# A helical minibinder against a Larkinella ABM domain protein

The starting design was a 92-residue minibinder that laid its first two helices across a largely helical face of the target, an ABM domain-containing protein from Larkinella. All structures and outcomes here were predicted by computation, not measured.

Target: MYARTLEGGLRAEAHSDATTYFRLSIGPALRQQPGFLHGQLLANSVTNQCLLLTVWETQADRQAADASRSLQTLLGHLQHYCSQPLVSTDYQLNAQVS

Starting binder: MSEEEIYERRARRVEQQAKWLVAMLKYWAKEFPDDFDIAMLPAEDFGVSEEDIKKLYEIHERLKKGEKPKKFDKEIEEIIKRFAERKLRELQ

In silico complex, binder last:
Amino acid sequence: MYARTLEGGLRAEAHSDATTYFRLSIGPALRQQPGFLHGQLLANSVTNQCLLLTVWETQADRQAADASRSLQTLLGHLQHYCSQPLVSTDYQLNAQVS
Amino acid sequence: MSEEEIYERRARRVEQQAKWLVAMLKYWAKEFPDDFDIAMLPAEDFGVSEEDIKKLYEIHERLKKGEKPKKFDKEIEEIIKRFAERKLRELQ
């Protein structure tokens, strides 16, 4: 399994709106991507630091998502809620406990 | 899995796609009326017809002129209902 994170900071007043945007815009677009497994939007209510975590079945599936114009456009609009640029990082998911 | 179970799973997926599209389009009409055309990108990816995408562009132009988003709720629902009905027919 592979993961991509988008990391940044939300505007202090935007946590609720960013959450709604993620659920109604980003979520559906992620669910249409081949090999998408799950995604999470995390935020620290004190520092406003945020992390969007997406998990994918394969590296190829994760990389192919970069070609989805709709997903990438909707991810870009998450910046509307941010005070800092979102920075992406790719990971191999080596272990998880559930 | 039987052929009936496969059909039912695929039909439930189409129904879920329709619910997501309706919710997303209404959300964008209300919150981002000037940028409503961005929400049409996933509608195209899901497979909304070209004819109905043109109707969404017409809604976008009217939203930019300041028409109230709720005015379009029924038309959005009808567009996505046509999408869902076509997708379900394709499964048979």

On binder helix 1, Trp20, Met24, Tyr27 and Trp28 covered the target surface between Thr20 and Arg31, while Gln17 hydrogen-bonded to target Gln32. Binder Phe32, in the following loop, rested on target Tyr21 and His80. Along helix 2, Ile38, Leu41, Pro42 and Asp45 followed the target from His77 back to Ser70, and Phe46 lay against target Pro28 and Gln32.

Each mutant carried one mutation and was compared with the template, the best design up to that point.

## The contact faces of helices 1 and 2

The first mutant had alanine in place of binder Pro42, whose ring lay against target Ser70 and Leu74. Introduced into the template, the mutation severely impaired predicted binding. No reliable docking arrangement emerged, so there were no new contacts to inspect. Alanine probably filled the space less well, and it also gave up proline's constraint on the backbone.

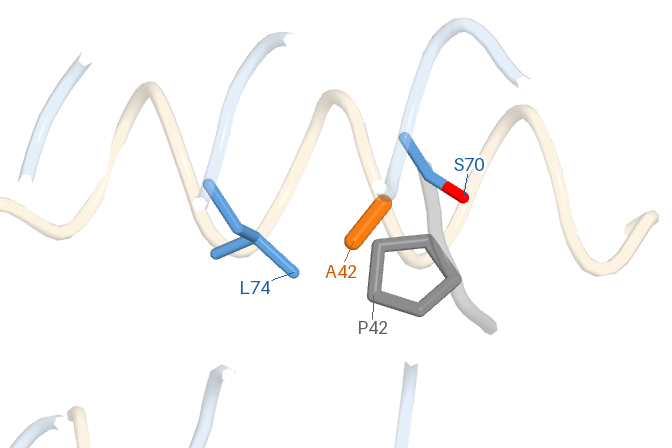
Alanine in place of binder Pro42 near target Ser70 and Leu74, with the old side chain gray, the new one orange and target residues blue. In every panel, a dashed line is a polar contact in that particular model; the text follows the consensus of the predictions, so the two can differ.

Next came isoleucine in place of binder Tyr27, which touched target Thr20, Tyr21 and Leu24 and hydrogen-bonded to Tyr81. On its own, this appeared strongly to disfavor binding in the model. The binder's placement became uncertain. Isoleucine is hydrophobic, but its short, branched shape presumably could not stand in for a broad, flat ring.

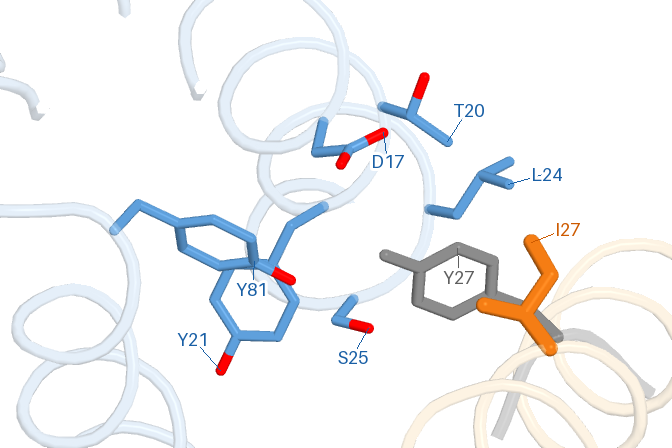
Isoleucine in place of binder Tyr27, with target Thr20, Tyr21, Leu24 and Tyr81.

Glycine in place of Tyr27 removed that same side chain altogether. Predicted binding went down relative to the template, though less steeply than with isoleucine. Again the complex was poorly defined. Lost packing and glycine's low helix propensity could both have contributed, but the contacts did not explain why it fared better than isoleucine.

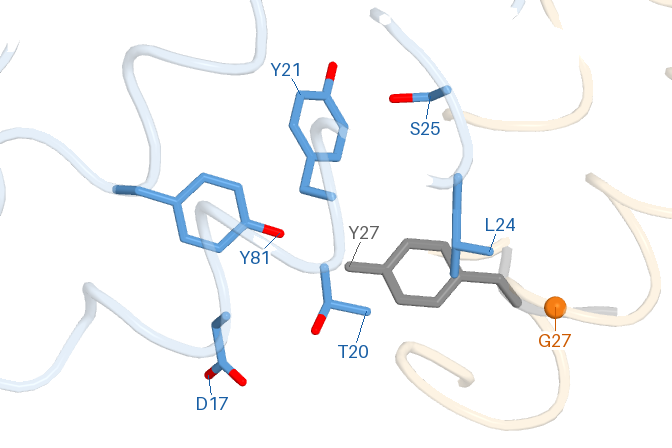
Glycine in place of binder Tyr27, with target Thr20, Tyr21, Leu24 and Tyr81.

On helix 2, tyrosine was put in place of binder Asp45, the hydrogen-bond partner of target Ser70. By prediction, this left the binder holding the target far less tightly. It found no convincing position. A compact carboxylate is a good acceptor for a serine hydroxyl, and the bulky ring likely sacrificed that bond while crowding the site.

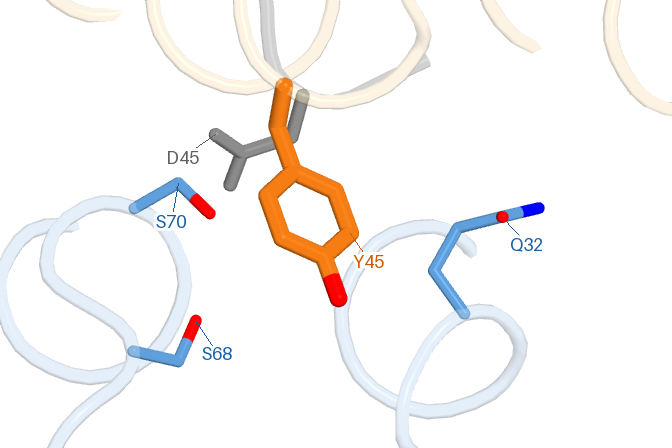
Tyrosine in place of binder Asp45, laid onto the earlier design's pose, with target Gln32, Ser68 and Ser70.

Glutamine in place of binder Pro42 brought a longer, polar side chain to the spot facing target Ser70 and Leu74. This mutant greatly underperformed the template in computed binding, and its docking could not be trusted. With both a smaller and a larger residue faring badly, proline's particular shape or backbone geometry seemed to matter.

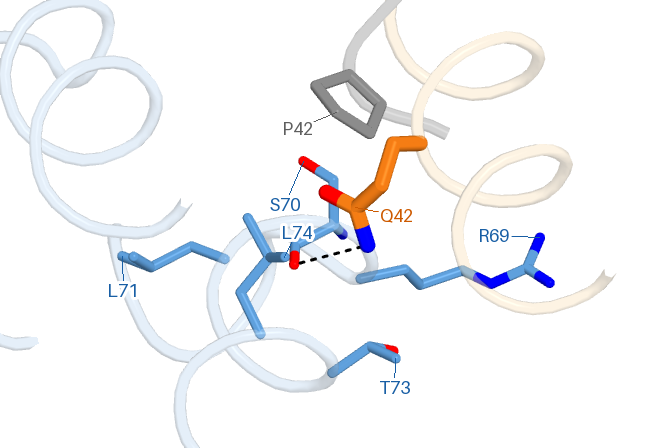
Glutamine in place of binder Pro42, with target Ser70, Thr73 and Leu74.

Histidine in place of binder Tyr27 offered a different aromatic ring to target Thr20, Tyr21, Leu24 and Tyr81. The predicted result was a plain loss of binding. No dependable pose was found. The imidazole, smaller and more polar, probably reproduced too little of tyrosine's packing surface.

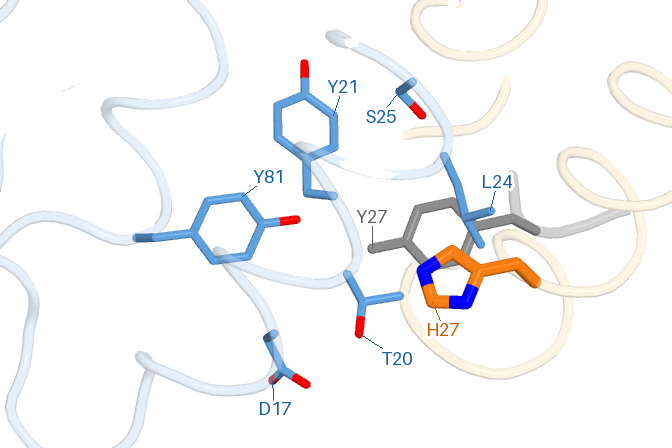
Histidine in place of binder Tyr27, with target Thr20, Tyr21, Leu24 and Tyr81.

One residue along, isoleucine took the place of binder Trp28, which contacted target Tyr21, Leu74 and His77 and hydrogen-bonded to Ser25. Swapped into the template, it sharply weakened modelled binding and left the interface unresolved. The indole had bridged two helical stretches of the target, and isoleucine likely lacked both the reach and the hydrogen-bond donor to do the same.

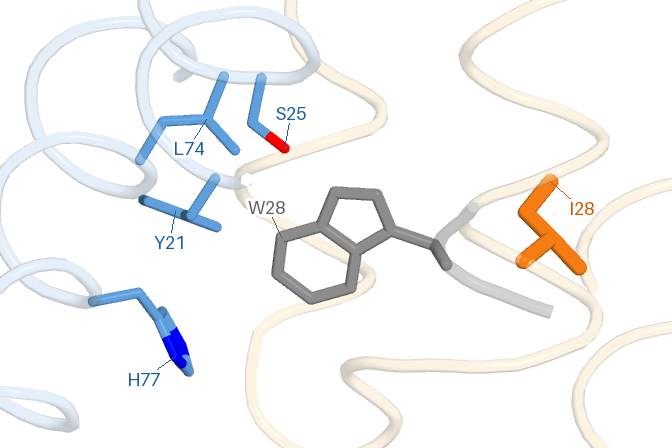
Isoleucine in place of binder Trp28, laid onto the earlier design's pose, with target Tyr21, Ser25, Leu74 and His77.

Lysine was then tried in place of binder Leu41, which sat against target Ser70 and Thr73. Taken alone, it appeared highly unfavorable for predicted binding. The model could not place the binder with confidence. A flexible, charged chain may have packed poorly where leucine had fitted, and repulsion from nearby target Arg69 was also possible.

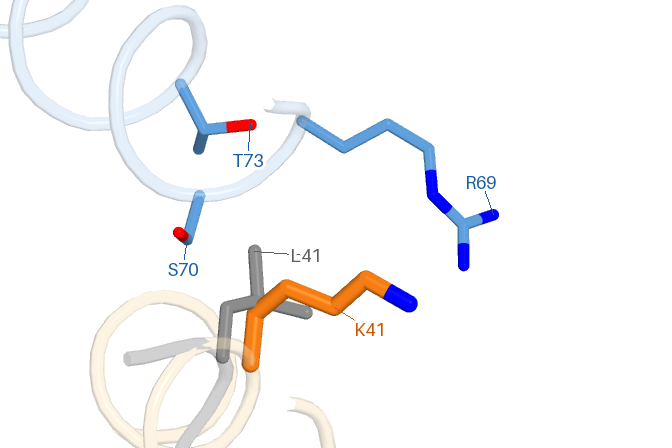
Lysine in place of binder Leu41, with target Arg69, Ser70 and Thr73.

## The loop after helix 1

Glutamate in place of binder Phe32 put a charge where a ring had met target Tyr21 and His80. Computed binding fell against the template, and no well-defined complex remained. The likeliest cause was the loss of ring-to-ring packing.

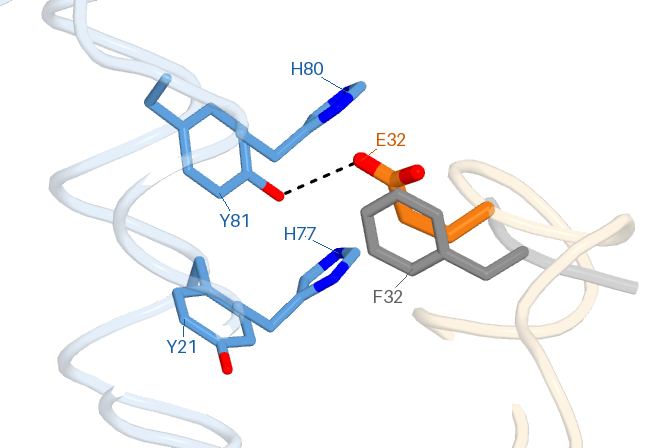
Glutamate in place of binder Phe32, with target Tyr21, His77, His80 and Tyr81.

Leucine in place of Phe32 kept a hydrophobic group facing the same two target rings. The mutant was expected to bind much less tightly than the template. Its pose was also unreliable. Together, the two mutations suggested a need for aromatic shape beyond simple hydrophobicity, although the contacts gave no reason for leucine doing worse than glutamate.

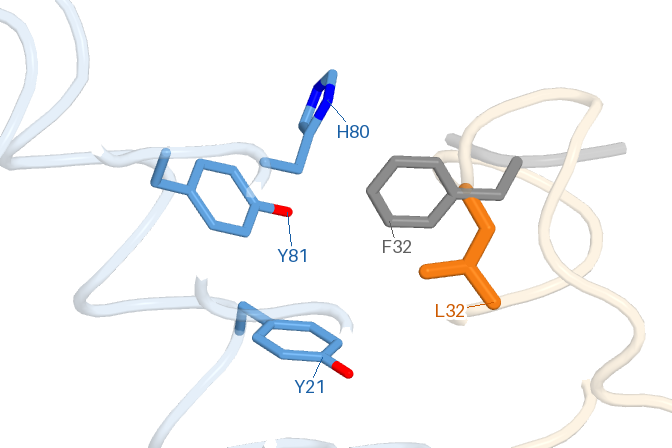
Leucine in place of binder Phe32, with target Tyr21, His80 and Tyr81.

## Outside the contact face

Histidine was placed at binder position 15 on helix 1, where glutamate had made no lasting contact with the target. This mutant outperformed the template in predicted binding and became the new template. His15 made no lasting contact either, and elsewhere binder Pro42 lost touch with target Leu74. The contacts did not explain the gain, which may have come indirectly from removing a negative charge or altering the helix.

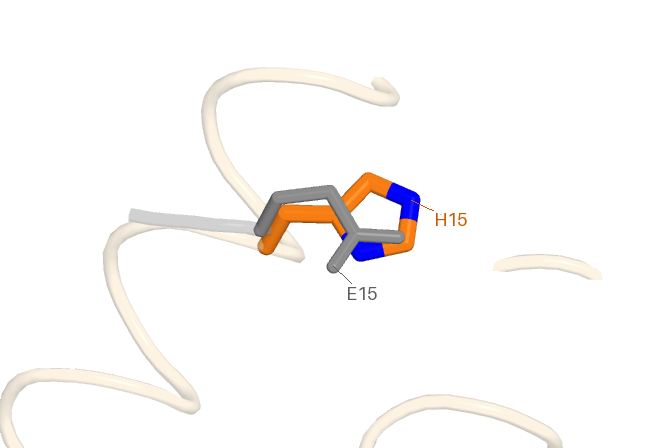
Histidine in place of binder Glu15, with no target residue close enough to be drawn.

With His15 carried forward, tryptophan was tried in place of binder Phe83, a helix 4 residue that did not engage the target. The prediction was a loss of binding. Trp83 also stayed clear of the target, so any cause was presumably indirect, perhaps a larger ring disturbing the binder's own packing.

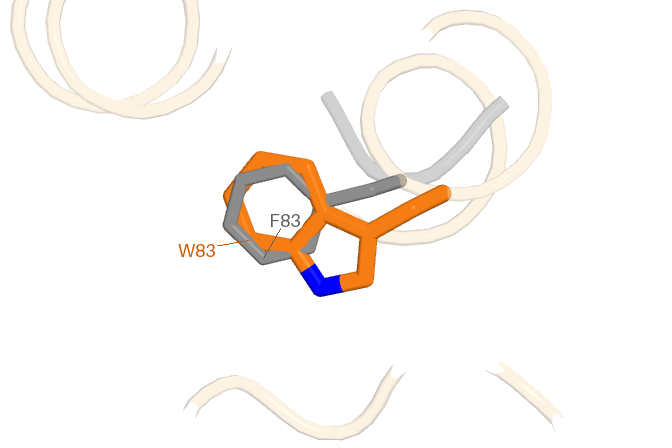
Tryptophan in place of binder Phe83, with no target residue close enough to be drawn.

## Helix 1 and the margins of the interface

Aspartate went in place of binder Trp20, whose indole lay on target Pro28 and Arg31. In the His15 template, this greatly boosted predicted binding, and the double mutant became the template. Asp20 kept contact with Pro28 and formed a salt bridge with Arg31, suggesting that the arginine was better served by an opposite charge than by a large ring.

Contacts shifted elsewhere too. Binder Ile38 picked up target His77, a contact also seen in the starting design, while binder Tyr27 lost its hydrogen bond to target Tyr81 and binder Phe32 lost touch with target His77 and His80. Those lost contacts were apparently dispensable in this background.

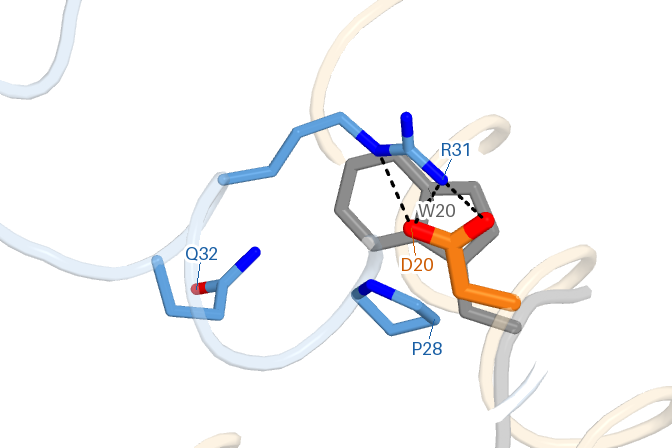
Aspartate in place of binder Trp20, with target Pro28, Arg31 and Gln32.

Aspartate was next tried in place of binder Tyr27, which still lay against target Thr20, Tyr21 and Leu24. As a single change to the new template, it appeared strongly to disfavor modelled binding. No credible pose survived. A short carboxylate probably suited this largely nonpolar patch poorly. Since the template already lacked the bond to Tyr81, the ring's packing seemed to be tyrosine's main contribution.

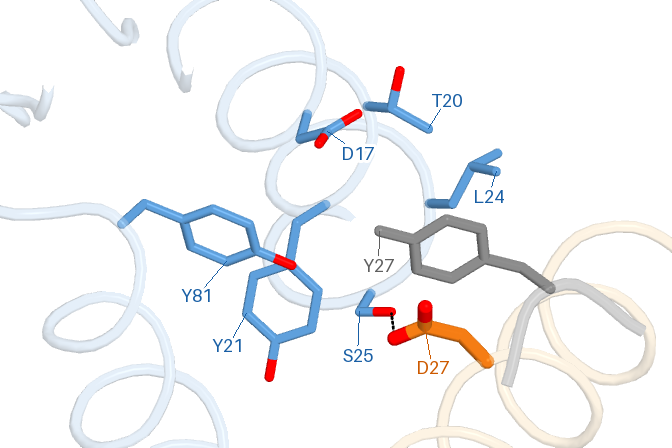
Aspartate in place of binder Tyr27, with target Thr20, Tyr21, Leu24 and Tyr81.

Threonine in place of binder Asp35 altered a loop residue that only grazed target His77. Predicted binding stayed about level, and the template was retained. Thr35 made no persistent contact with the target, so the original touch had probably contributed little.

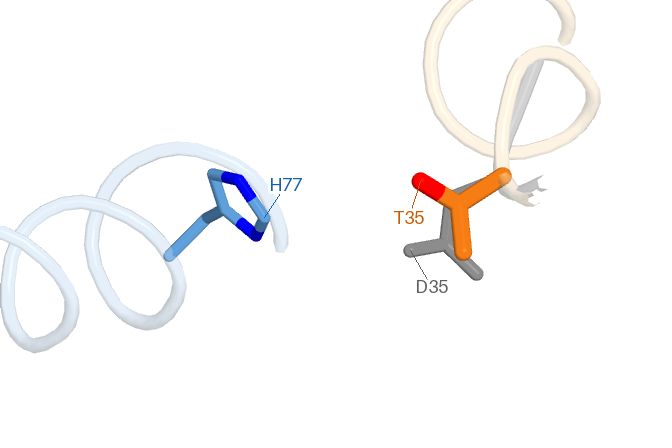
Threonine in place of binder Asp35, with target His77.

Near the start of helix 1, glutamate took the place of binder Ile6, which had no regular partner on the target. The mutant was expected to bind about as tightly as the template and was not carried forward. Glu6 likewise found no partner, and the position was probably too remote for its charge to matter.

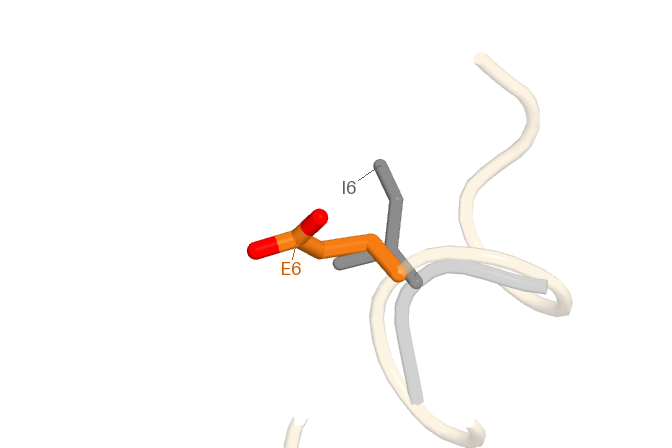
Glutamate in place of binder Ile6, with no target residue close enough to be drawn.

Glutamate was also put in place of binder Met24, which nestled against target Leu24 and Ser25. This mutant fell far short of the template in computed binding, and its position on the target was uncertain. Although only a helical turn from Asp20, this site faced uncharged residues, so burying a carboxylate there was likely costly.

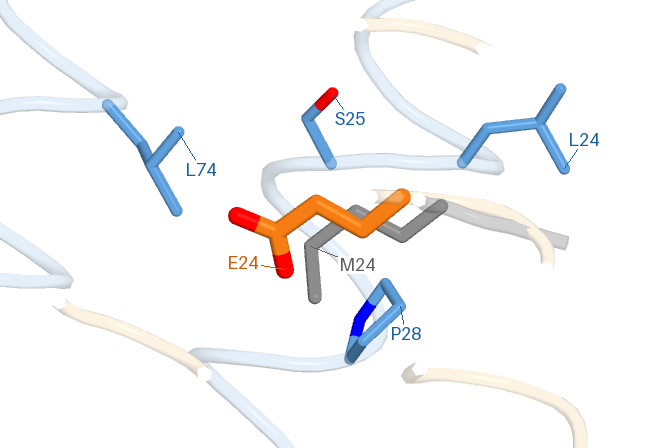
Glutamate in place of binder Met24, laid onto the earlier design's pose, with target Leu24, Ser25, Pro28 and Leu74.

## The resulting complex

The best design overall had histidine in place of Glu15 and aspartate in place of Trp20. Its predicted binding was far better than that of the starting design, and its interface was modelled with confidence. Beside the new salt bridge, binder Gln16 rested against target Arg31, and binder Gln17 both touched and hydrogen-bonded to target Gln32.

Final binder: MSEEEIYERRARRVHQQAKDLVAMLKYWAKEFPDDFDIAMLPAEDFGVSEEDIKKLYEIHERLKKGEKPKKFDKEIEEIIKRFAERKLRELQ

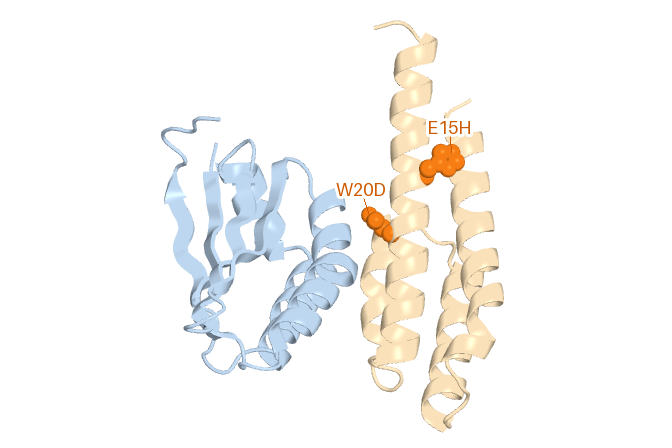
The whole final complex, with the target pale blue, the binder pale orange and the side chains that differ from the start as orange spheres.

## What the target wants from a binder

The predictions favored a closely fitted, largely nonpolar center. On the binder, that meant methionine at 24 against target Leu24 and Ser25, tyrosine at 27 over target Thr20, Tyr21 and Leu24, tryptophan at 28 between target Tyr21 and His77, and phenylalanine at 32 on target Tyr21. Helix 2 did best with Leu41, Pro42 and the hydrogen-bonding Asp45 gathered around target Ser70. Binder Gln17, Ile38 and Phe46 also made contacts but were never varied.

The largest predicted gain came from aspartate at binder position 20, opposite target Arg31. Histidine at 15 was also favored, for unclear reasons, while the mutations at 6 and 35 made little difference.

The predictions argued against charges at binder positions 24, 27, 32 and 41, aliphatic substitutes for the rings at 27, 28 and 32, replacing Pro42, and bulkier side chains at 45 or 83. An acidic side chain improved modelled binding only where it met a positive partner on the target.